Nanobody edits against a Leuconostoc arginine repressor domain

The site posed a problem of mixed chemistry. Its helices presented leucine, isoleucine, alanine and tyrosine, beside a loop bearing a proline and a glutamate. A binder had to cover nonpolar surface while accommodating a nearby charge. The target was an arginine repressor C-terminal domain-containing protein from Leuconostoc, and the binder was a nanobody. All structures and effects on binding were computed, not measured.

Target sequence: MIVNQNDDYFILLESIKDYVLAVQRVKFMVLVRTSNYAGSIVAAHIDELNIPEIVSTLAGINNIMIICQSDSDADIVLQAFKAISE

Starting nanobody: QVQLQESGGGLVQAGGSLRLSCAVSGITFSSYTMYWYRQAPGKQRELVAIIFPPGITVYADSAKGRFTISRDNTKNTVYLQMDNLKPEDTAVYYCNARNRDGEYWGQGTQVTVSS

Structure prediction before any mutation:
Amino acid sequence: MIVNQNDDYFILLESIKDYVLAVQRVKFMVLVRTSNYAGSIVAAHIDELNIPEIVSTLAGINNIMIICQSDSDADIVLQAFKAISE
Amino acid sequence: QVQLQESGGGLVQAGGSLRLSCAVSGITFSSYTMYWYRQAPGKQRELVAIIFPPGITVYADSAKGRFTISRDNTKNTVYLQMDNLKPEDTAVYYCNARNRDGEYWGQGTQVTVSS
Repeated sequence: MIVNQNDDYFILLESIKDYVLAVQRVKFMVLVRTSNYAGSIVAAHIDELNIPEIVSTLAGINNIMIICQSDSDADIVLQAFKAISE
Repeated sequence: QVQLQESGGGLVQAGGSLRLSCAVSGITFSSYTMYWYRQAPGKQRELVAIIFPPGITVYADSAKGRFTISRDNTKNTVYLQMDNLKPEDTAVYYCNARNRDGEYWGQGTQVTVSS
């Protein structure tokens, strides 16, 4: 089986557009609220990518906590989520 | 082996435009997030713009509305279009590539904006 990173990014972008309701930054973290019990699905797509600003994720049923390396990296991730949703 | 080569810098009058390019070799370019940073004399290096592999962009406040980052994965090149340049944009501009596998820097290109 061949894994194509461009396909993985496309899946993540579509899943963010479909399920992410809100994002906010708290210090080095980005908190994401989802619909449709999609927390773990969206988090899994994030984890499959090599996103340098993200250290790790922890998913609840409709929430994701994204841990970043710094406050500035978290702000970058927040702005990226906003750009995808617009 | 890994090379990031910036070009397109120079002297320009305020209100003018420049396009910076950064040609990349020795990595799988399409898997890297690309960054432009700048550093003016006596100041700390600051982020200007980011473009993620799928094309999502993020800009520093100082760049919003004036600068546009783009990438061409077929040419392994990232660009920074800089419009309505101001003297405070004078700096050395650096290309940076990052993913979890590595981080690489170019040597920089000088942009000088005269009033």

Numbering ran sequentially along each chain, without an antibody scheme. Each variant was made from and compared with the reference, the best design up to that point.

Variant 1. Arginine 100 to asparagine edited CDR3, where the arginine lay against target Asn50. Predicted engagement of the target persisted about unchanged, and the reference stayed. Asparagine kept that contact, while binder Arg98 gained a salt bridge to target Glu53. A long, positive side chain seemed dispensable at 100.

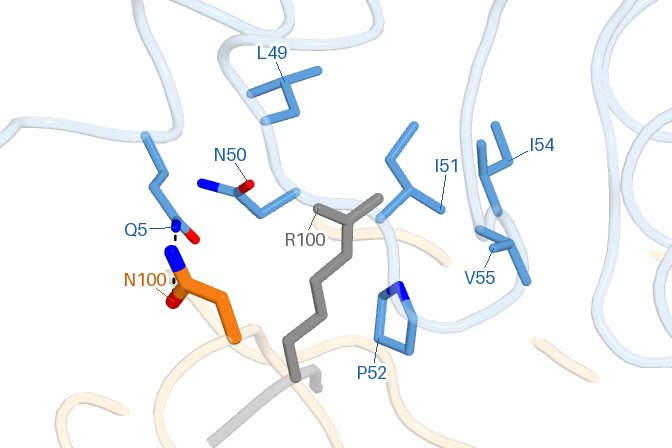
Arginine 100 to asparagine near target Asn50 and Pro52, with the old side chain gray, the new one orange and target residues blue. In every panel, a dashed line is a polar contact in that particular model; the discussion ignores those that don't recur across predictions.

Variant 2. Tyrosine 35 to histidine in CDR1 came with proline 54 to tyrosine in CDR2. The tyrosine had hydrogen-bonded to target Glu53, and the proline had rested on target Tyr9 and Leu13. With both applied, predicted binding was greatly reduced. No reliable pose emerged. Histidine may have fallen short of the glutamate, or the new tyrosine may have fitted poorly, but the effects were inseparable.

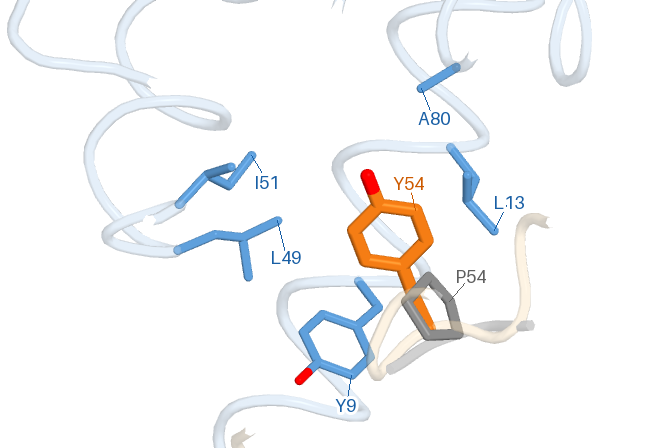
Proline 54 to tyrosine, with target Tyr9, Leu13, Leu49 and Ile51.

Variant 3. Proline 54 to alanine was paired with isoleucine 56 to alanine. These CDR2 residues had covered target Tyr9 and Leu13, and target Ala80 and Ile84, respectively. The variant was predicted to lose much of its affinity, and it could not be placed with confidence. Trimming both side chains may have removed too much nonpolar surface.

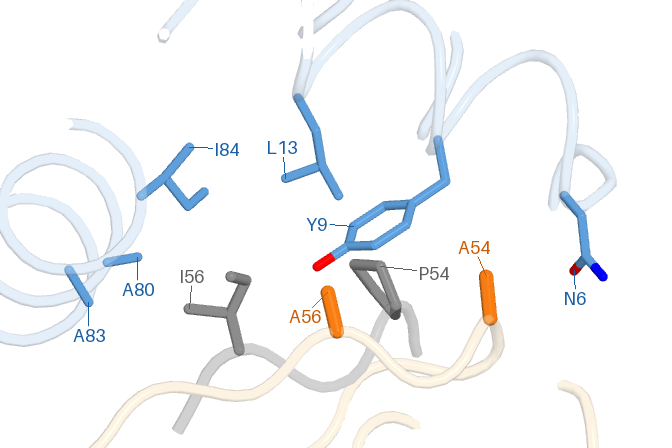
Proline 54 and isoleucine 56 to alanine, with target Tyr9, Leu13, Ala80 and Ile84.

Variant 4. Isoleucine 56 to glutamate replaced the side chain lying on target Ala80 and Ile84. Computed affinity decreased sharply, with no dependable pose. Burying a carboxylate against hydrocarbon would strip away its water without supplying a polar partner, a likely reason for the loss.

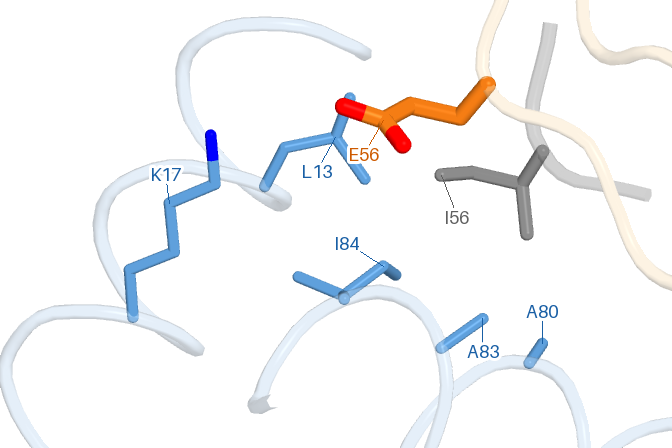
Isoleucine 56 to glutamate, with target Ala80, Ala83 and Ile84.

Variant 5. Proline 54 to alanine, on its own, altered the contact with target Tyr9 and Leu13. Modelled engagement intensified, and this variant became the reference. Alanine kept both partners, and binder Phe52 gained contact with target Ile51. Removing the proline ring may have let the loop settle differently. The result also implicated the edit at 56 in variant 3.

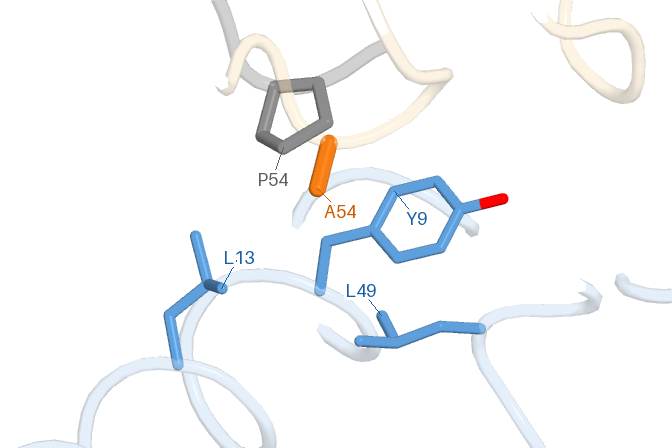
Proline 54 to alanine, with target Tyr9, Leu13 and Leu49.

Variant 6. Alanine 54 to glutamate put a charge where a methyl group had met target Tyr9 and Leu13. Binding was predicted to be greatly reduced, and no convincing pose remained. As at 56, the largely nonpolar surroundings probably could not compensate for burying an acid.

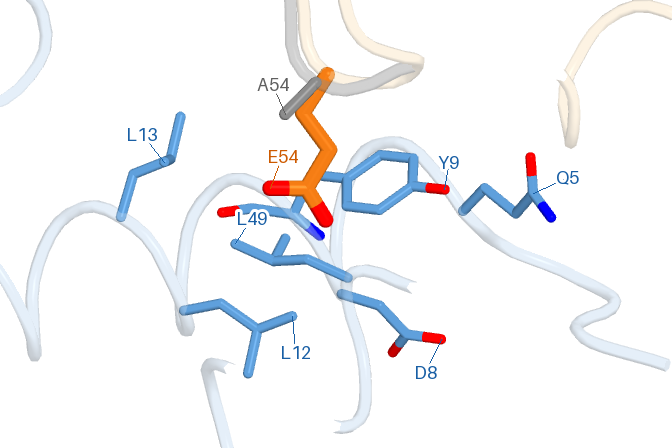
Alanine 54 to glutamate, laid onto the earlier design's pose, with target Tyr9, Leu12, Leu13 and Leu49.

Variant 7. Serine 30 to aspartate in CDR1 accompanied threonine 57 to valine in CDR2. The old residues had only grazed target Tyr9 and Ala83, respectively. The variant was expected to lose affinity and was dropped. Aspartate made no lasting contact, and valine still just brushed Ala83. These marginal contacts did not explain the loss.

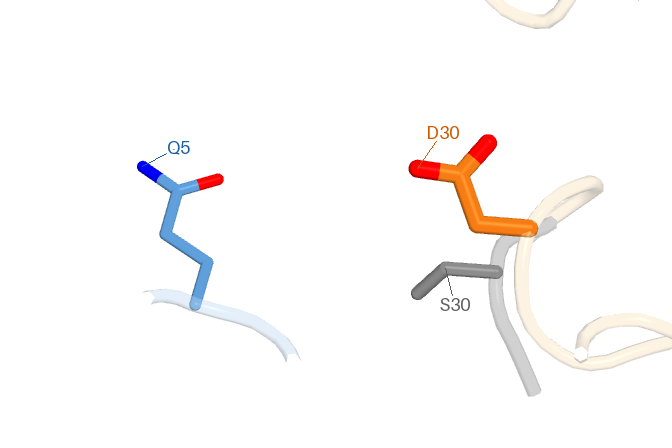
Serine 30 to aspartate, with target Gln5.

Variant 8. Serine 30 to aspartate was combined with tyrosine 35 to serine. The serine had skimmed target Tyr9, while the tyrosine had both leaned on and hydrogen-bonded to target Glu53. Predicted affinity decreased steeply. The pose moved, and neither new residue held a contact. Serine kept a hydroxyl but probably lacked the reach to deliver it to the glutamate, although the aspartate may also have contributed.

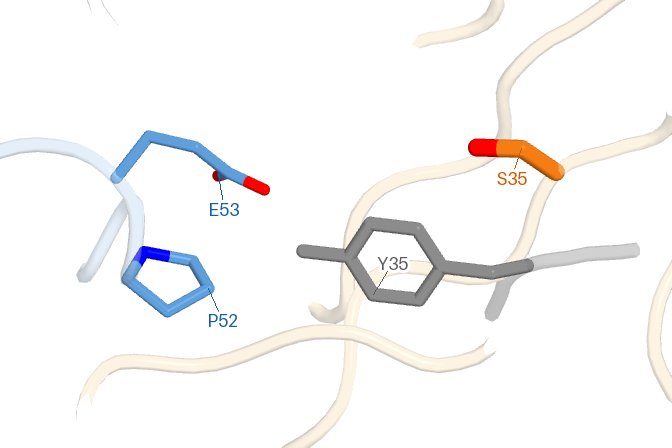
Tyrosine 35 to serine, with target Pro52 and Glu53.

Variant 9. Alanine 54 to isoleucine enlarged the side chain facing target Tyr9 and Leu13. Computed engagement waned severely. Isoleucine reached no new partners, and binder Ile56 lost a contact it had made with target Leu13. Branching close to the backbone may have crowded the loop, so hydrophobicity alone seemed insufficient.

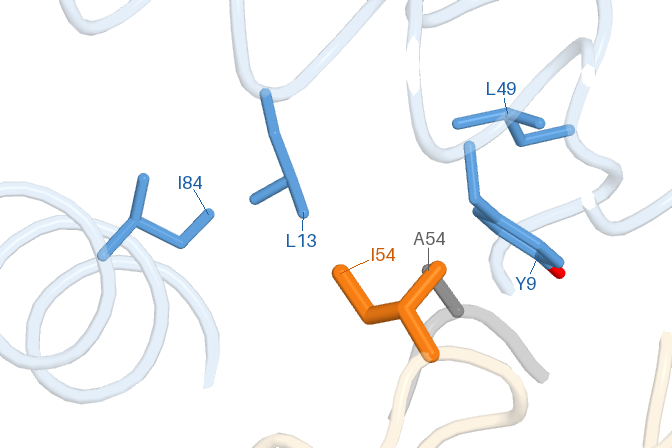
Alanine 54 to isoleucine, with target Tyr9, Leu13, Leu49 and Ile84.

Variant 10. Isoleucine 50 to methionine in CDR2 came with arginine 100 to lysine. In the reference, the isoleucine sat on target Ile76, and the arginine hydrogen-bonded to the backbone of target Ile54. Modelled binding was greatly reduced. Both interactions survived, and lysine also touched target Asn50, but the pose shifted. Binder Arg98 gained a salt bridge to target Asp73, while binder Thr33 and Ile56 left target Pro52 and Ala80, respectively. The lost packing may have outweighed the new ion pair, though neither edit could be singled out.

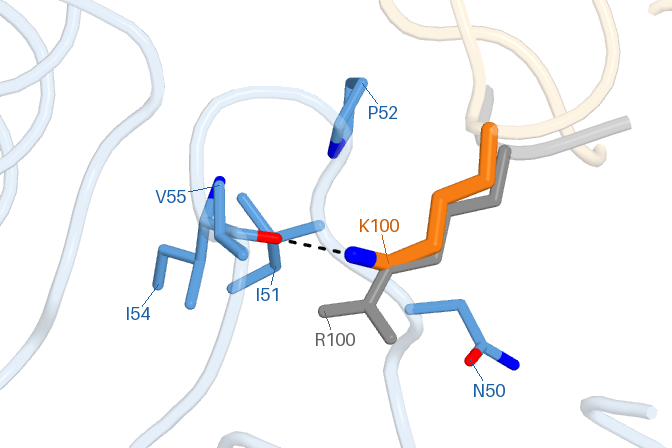
Arginine 100 to lysine, with target Asn50, Pro52 and Ile54.

Variant 11. Alanine 54 to phenylalanine was joined by arginine 100 to histidine. The alanine had touched target Tyr9 and Leu13, and the arginine had bonded to the backbone of target Ile54. The variant was predicted to gain substantial affinity and became the reference, carrying both edits forward. Phenylalanine kept alanine's partners and extended to target Leu49 and Ile51, whereas histidine had no persistent contact. Binder Ile56 exchanged target Leu13 for Ala83. The ring plausibly filled out a nonpolar patch, but its share of the gain was not isolated.

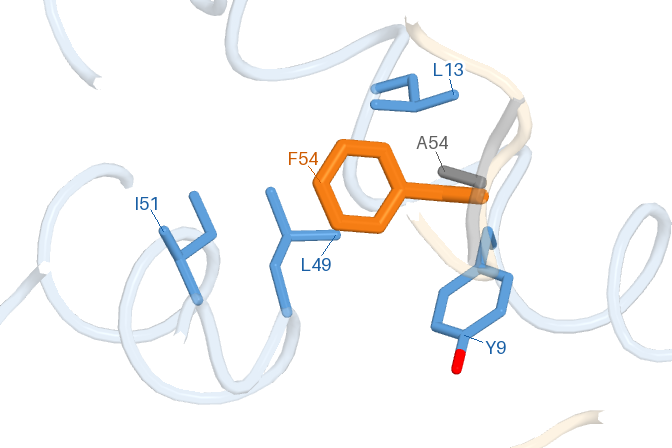
Alanine 54 to phenylalanine, with target Tyr9, Leu13, Leu49 and Ile51.

Variant 12. Isoleucine 50 to tyrosine was paired with arginine 98 to lysine in CDR3. The isoleucine had contacted target Ile76, while the arginine lay on target Pro52 and formed a salt bridge with Glu53. Expected affinity decreased sharply. In a displaced pose, the new tyrosine touched Ile76 and hydrogen-bonded to its backbone, and lysine paired with target Asp73. Binder Thr33 moved from Pro52 to Glu53, binder Tyr35 shifted its packing from Glu53 to Ile76, and framework Leu47 lost Ile76. The bulkier residue at 50 may have forced this rearrangement, though the lysine remained a possible cause.

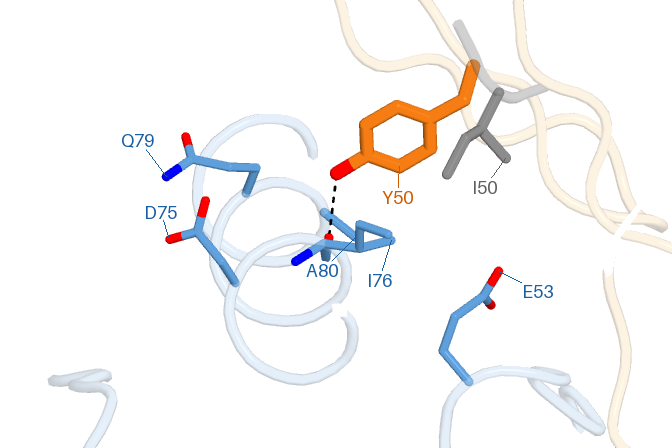
Isoleucine 50 to tyrosine, with target Glu53, Ile76 and Gln79.

Variant 13. Isoleucine 56 to glycine accompanied histidine 100 to serine. The isoleucine had spanned target Ala80, Ala83 and Ile84, while the histidine had no regular partner. Predicted engagement waned drastically, leaving no trustworthy pose. Loss of the isoleucine's packing was the likelier cause, in keeping with variants 3 and 4, although the serine was not tested alone.

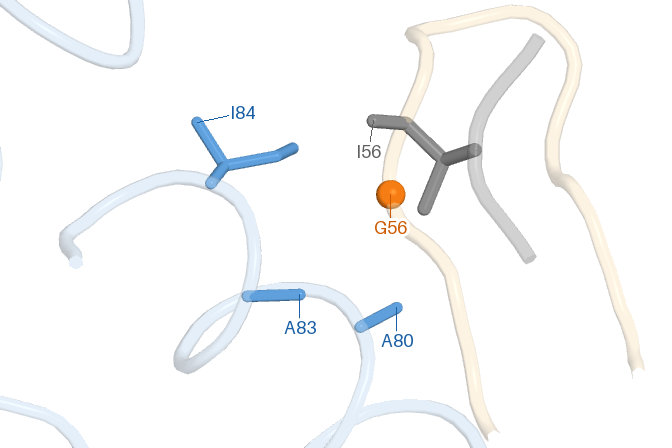
Isoleucine 56 to glycine, with target Ala80, Ala83 and Ile84.

Variant 14. Phenylalanine 54 to methionine replaced the ring touching target Tyr9, Leu13, Leu49 and Ile51. With this edit applied, computed binding was greatly reduced. Methionine retained those partners except Ile51. A flexible chain apparently could not substitute for the broad, rigid ring, and this single edit supported an important role for phenylalanine in the reference.

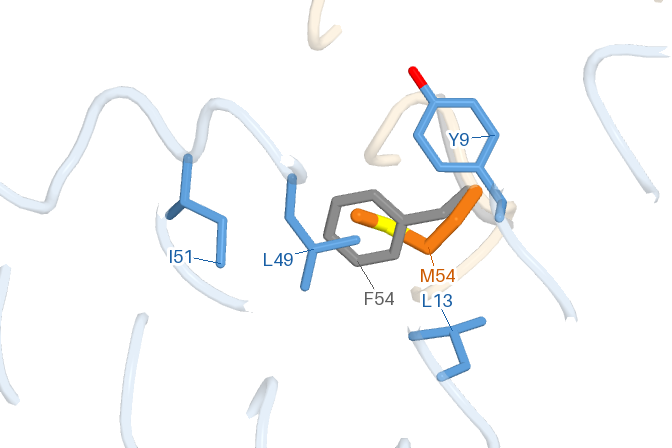
Phenylalanine 54 to methionine, with target Tyr9, Leu13, Leu49 and Ile51.

Variant 15. Phenylalanine 54 to glycine came with valine 58 to isoleucine in CDR2. The ring had covered the patch around target Leu13, and the valine had met target Gln79 and Ala80. The variant was predicted to lose much of its affinity. Isoleucine kept valine's partners, but glycine only brushed target Asn6 and Tyr9, and the binder repositioned. Its Ile56 left target Ala80 and Ala83 for Tyr9, its Phe52 lost target Pro52, and its Arg98 and His100 picked up target Asp73 and Pro52, respectively. Removing the ring probably cost an anchor, though the edit at 58 was not separately assessed.

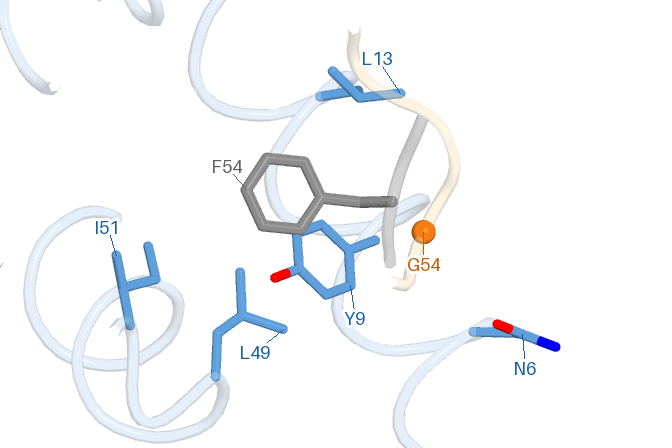
Phenylalanine 54 to glycine, with target Tyr9, Leu13, Leu49 and Ile51.

Variant 16. Arginine 98 to lysine, alone, changed the residue that rested on target Pro52 and paired with Glu53. Modelled affinity was roughly maintained, and the reference stayed. Lysine kept the Pro52 contact without the salt bridge, suggesting that this ion pair contributed little. The result also pointed to the tyrosine at 50 as the main trouble in variant 12.

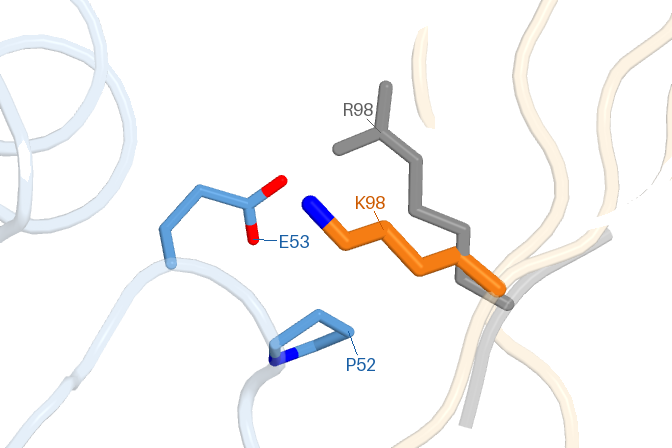
Arginine 98 to lysine, with target Pro52 and Glu53.

The best design overall was variant 11, which differed from the start by proline 54 to phenylalanine and arginine 100 to histidine. Its interface was modelled with confidence, and its predicted binding was far better than that of the starting nanobody.

Final nanobody: QVQLQESGGGLVQAGGSLRLSCAVSGITFSSYTMYWYRQAPGKQRELVAIIFPFGITVYADSAKGRFTISRDNTKNTVYLQMDNLKPEDTAVYYCNARNHDGEYWGQGTQVTVSS

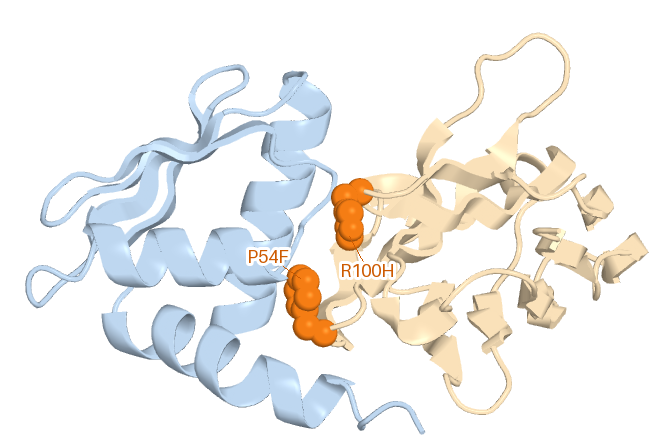
The whole final complex, with the target pale blue, the binder pale orange and the side chains that differ from the start as orange spheres.

For this target, the predictions favored a well-fitted nonpolar face built mainly from CDR2. Binder position 54 did best with phenylalanine across target Tyr9, Leu13, Leu49 and Ile51. Alanine was workable there, but hydrophobic bulk of another shape, as in isoleucine or methionine, fared poorly. Position 56 appeared to need a substantial aliphatic side chain over target Ala80, Ala83 and Ile84. Binder Leu47 and Ile50 on target Ile76 completed the face, along with Phe52, Pro53 and Val58.

Beside that face, the predictions favored keeping binder Tyr35 within hydrogen-bonding reach of target Glu53, although it was only ever edited in pairs. Position 98 accepted arginine or lysine against target Pro52, and position 100 did not require a positive charge. The changes to avoid were acids at 54 or 56, truncation at 56, and probably larger residues at 50. New salt bridges or hydrogen bonds did not rescue variants whose nonpolar packing had slipped.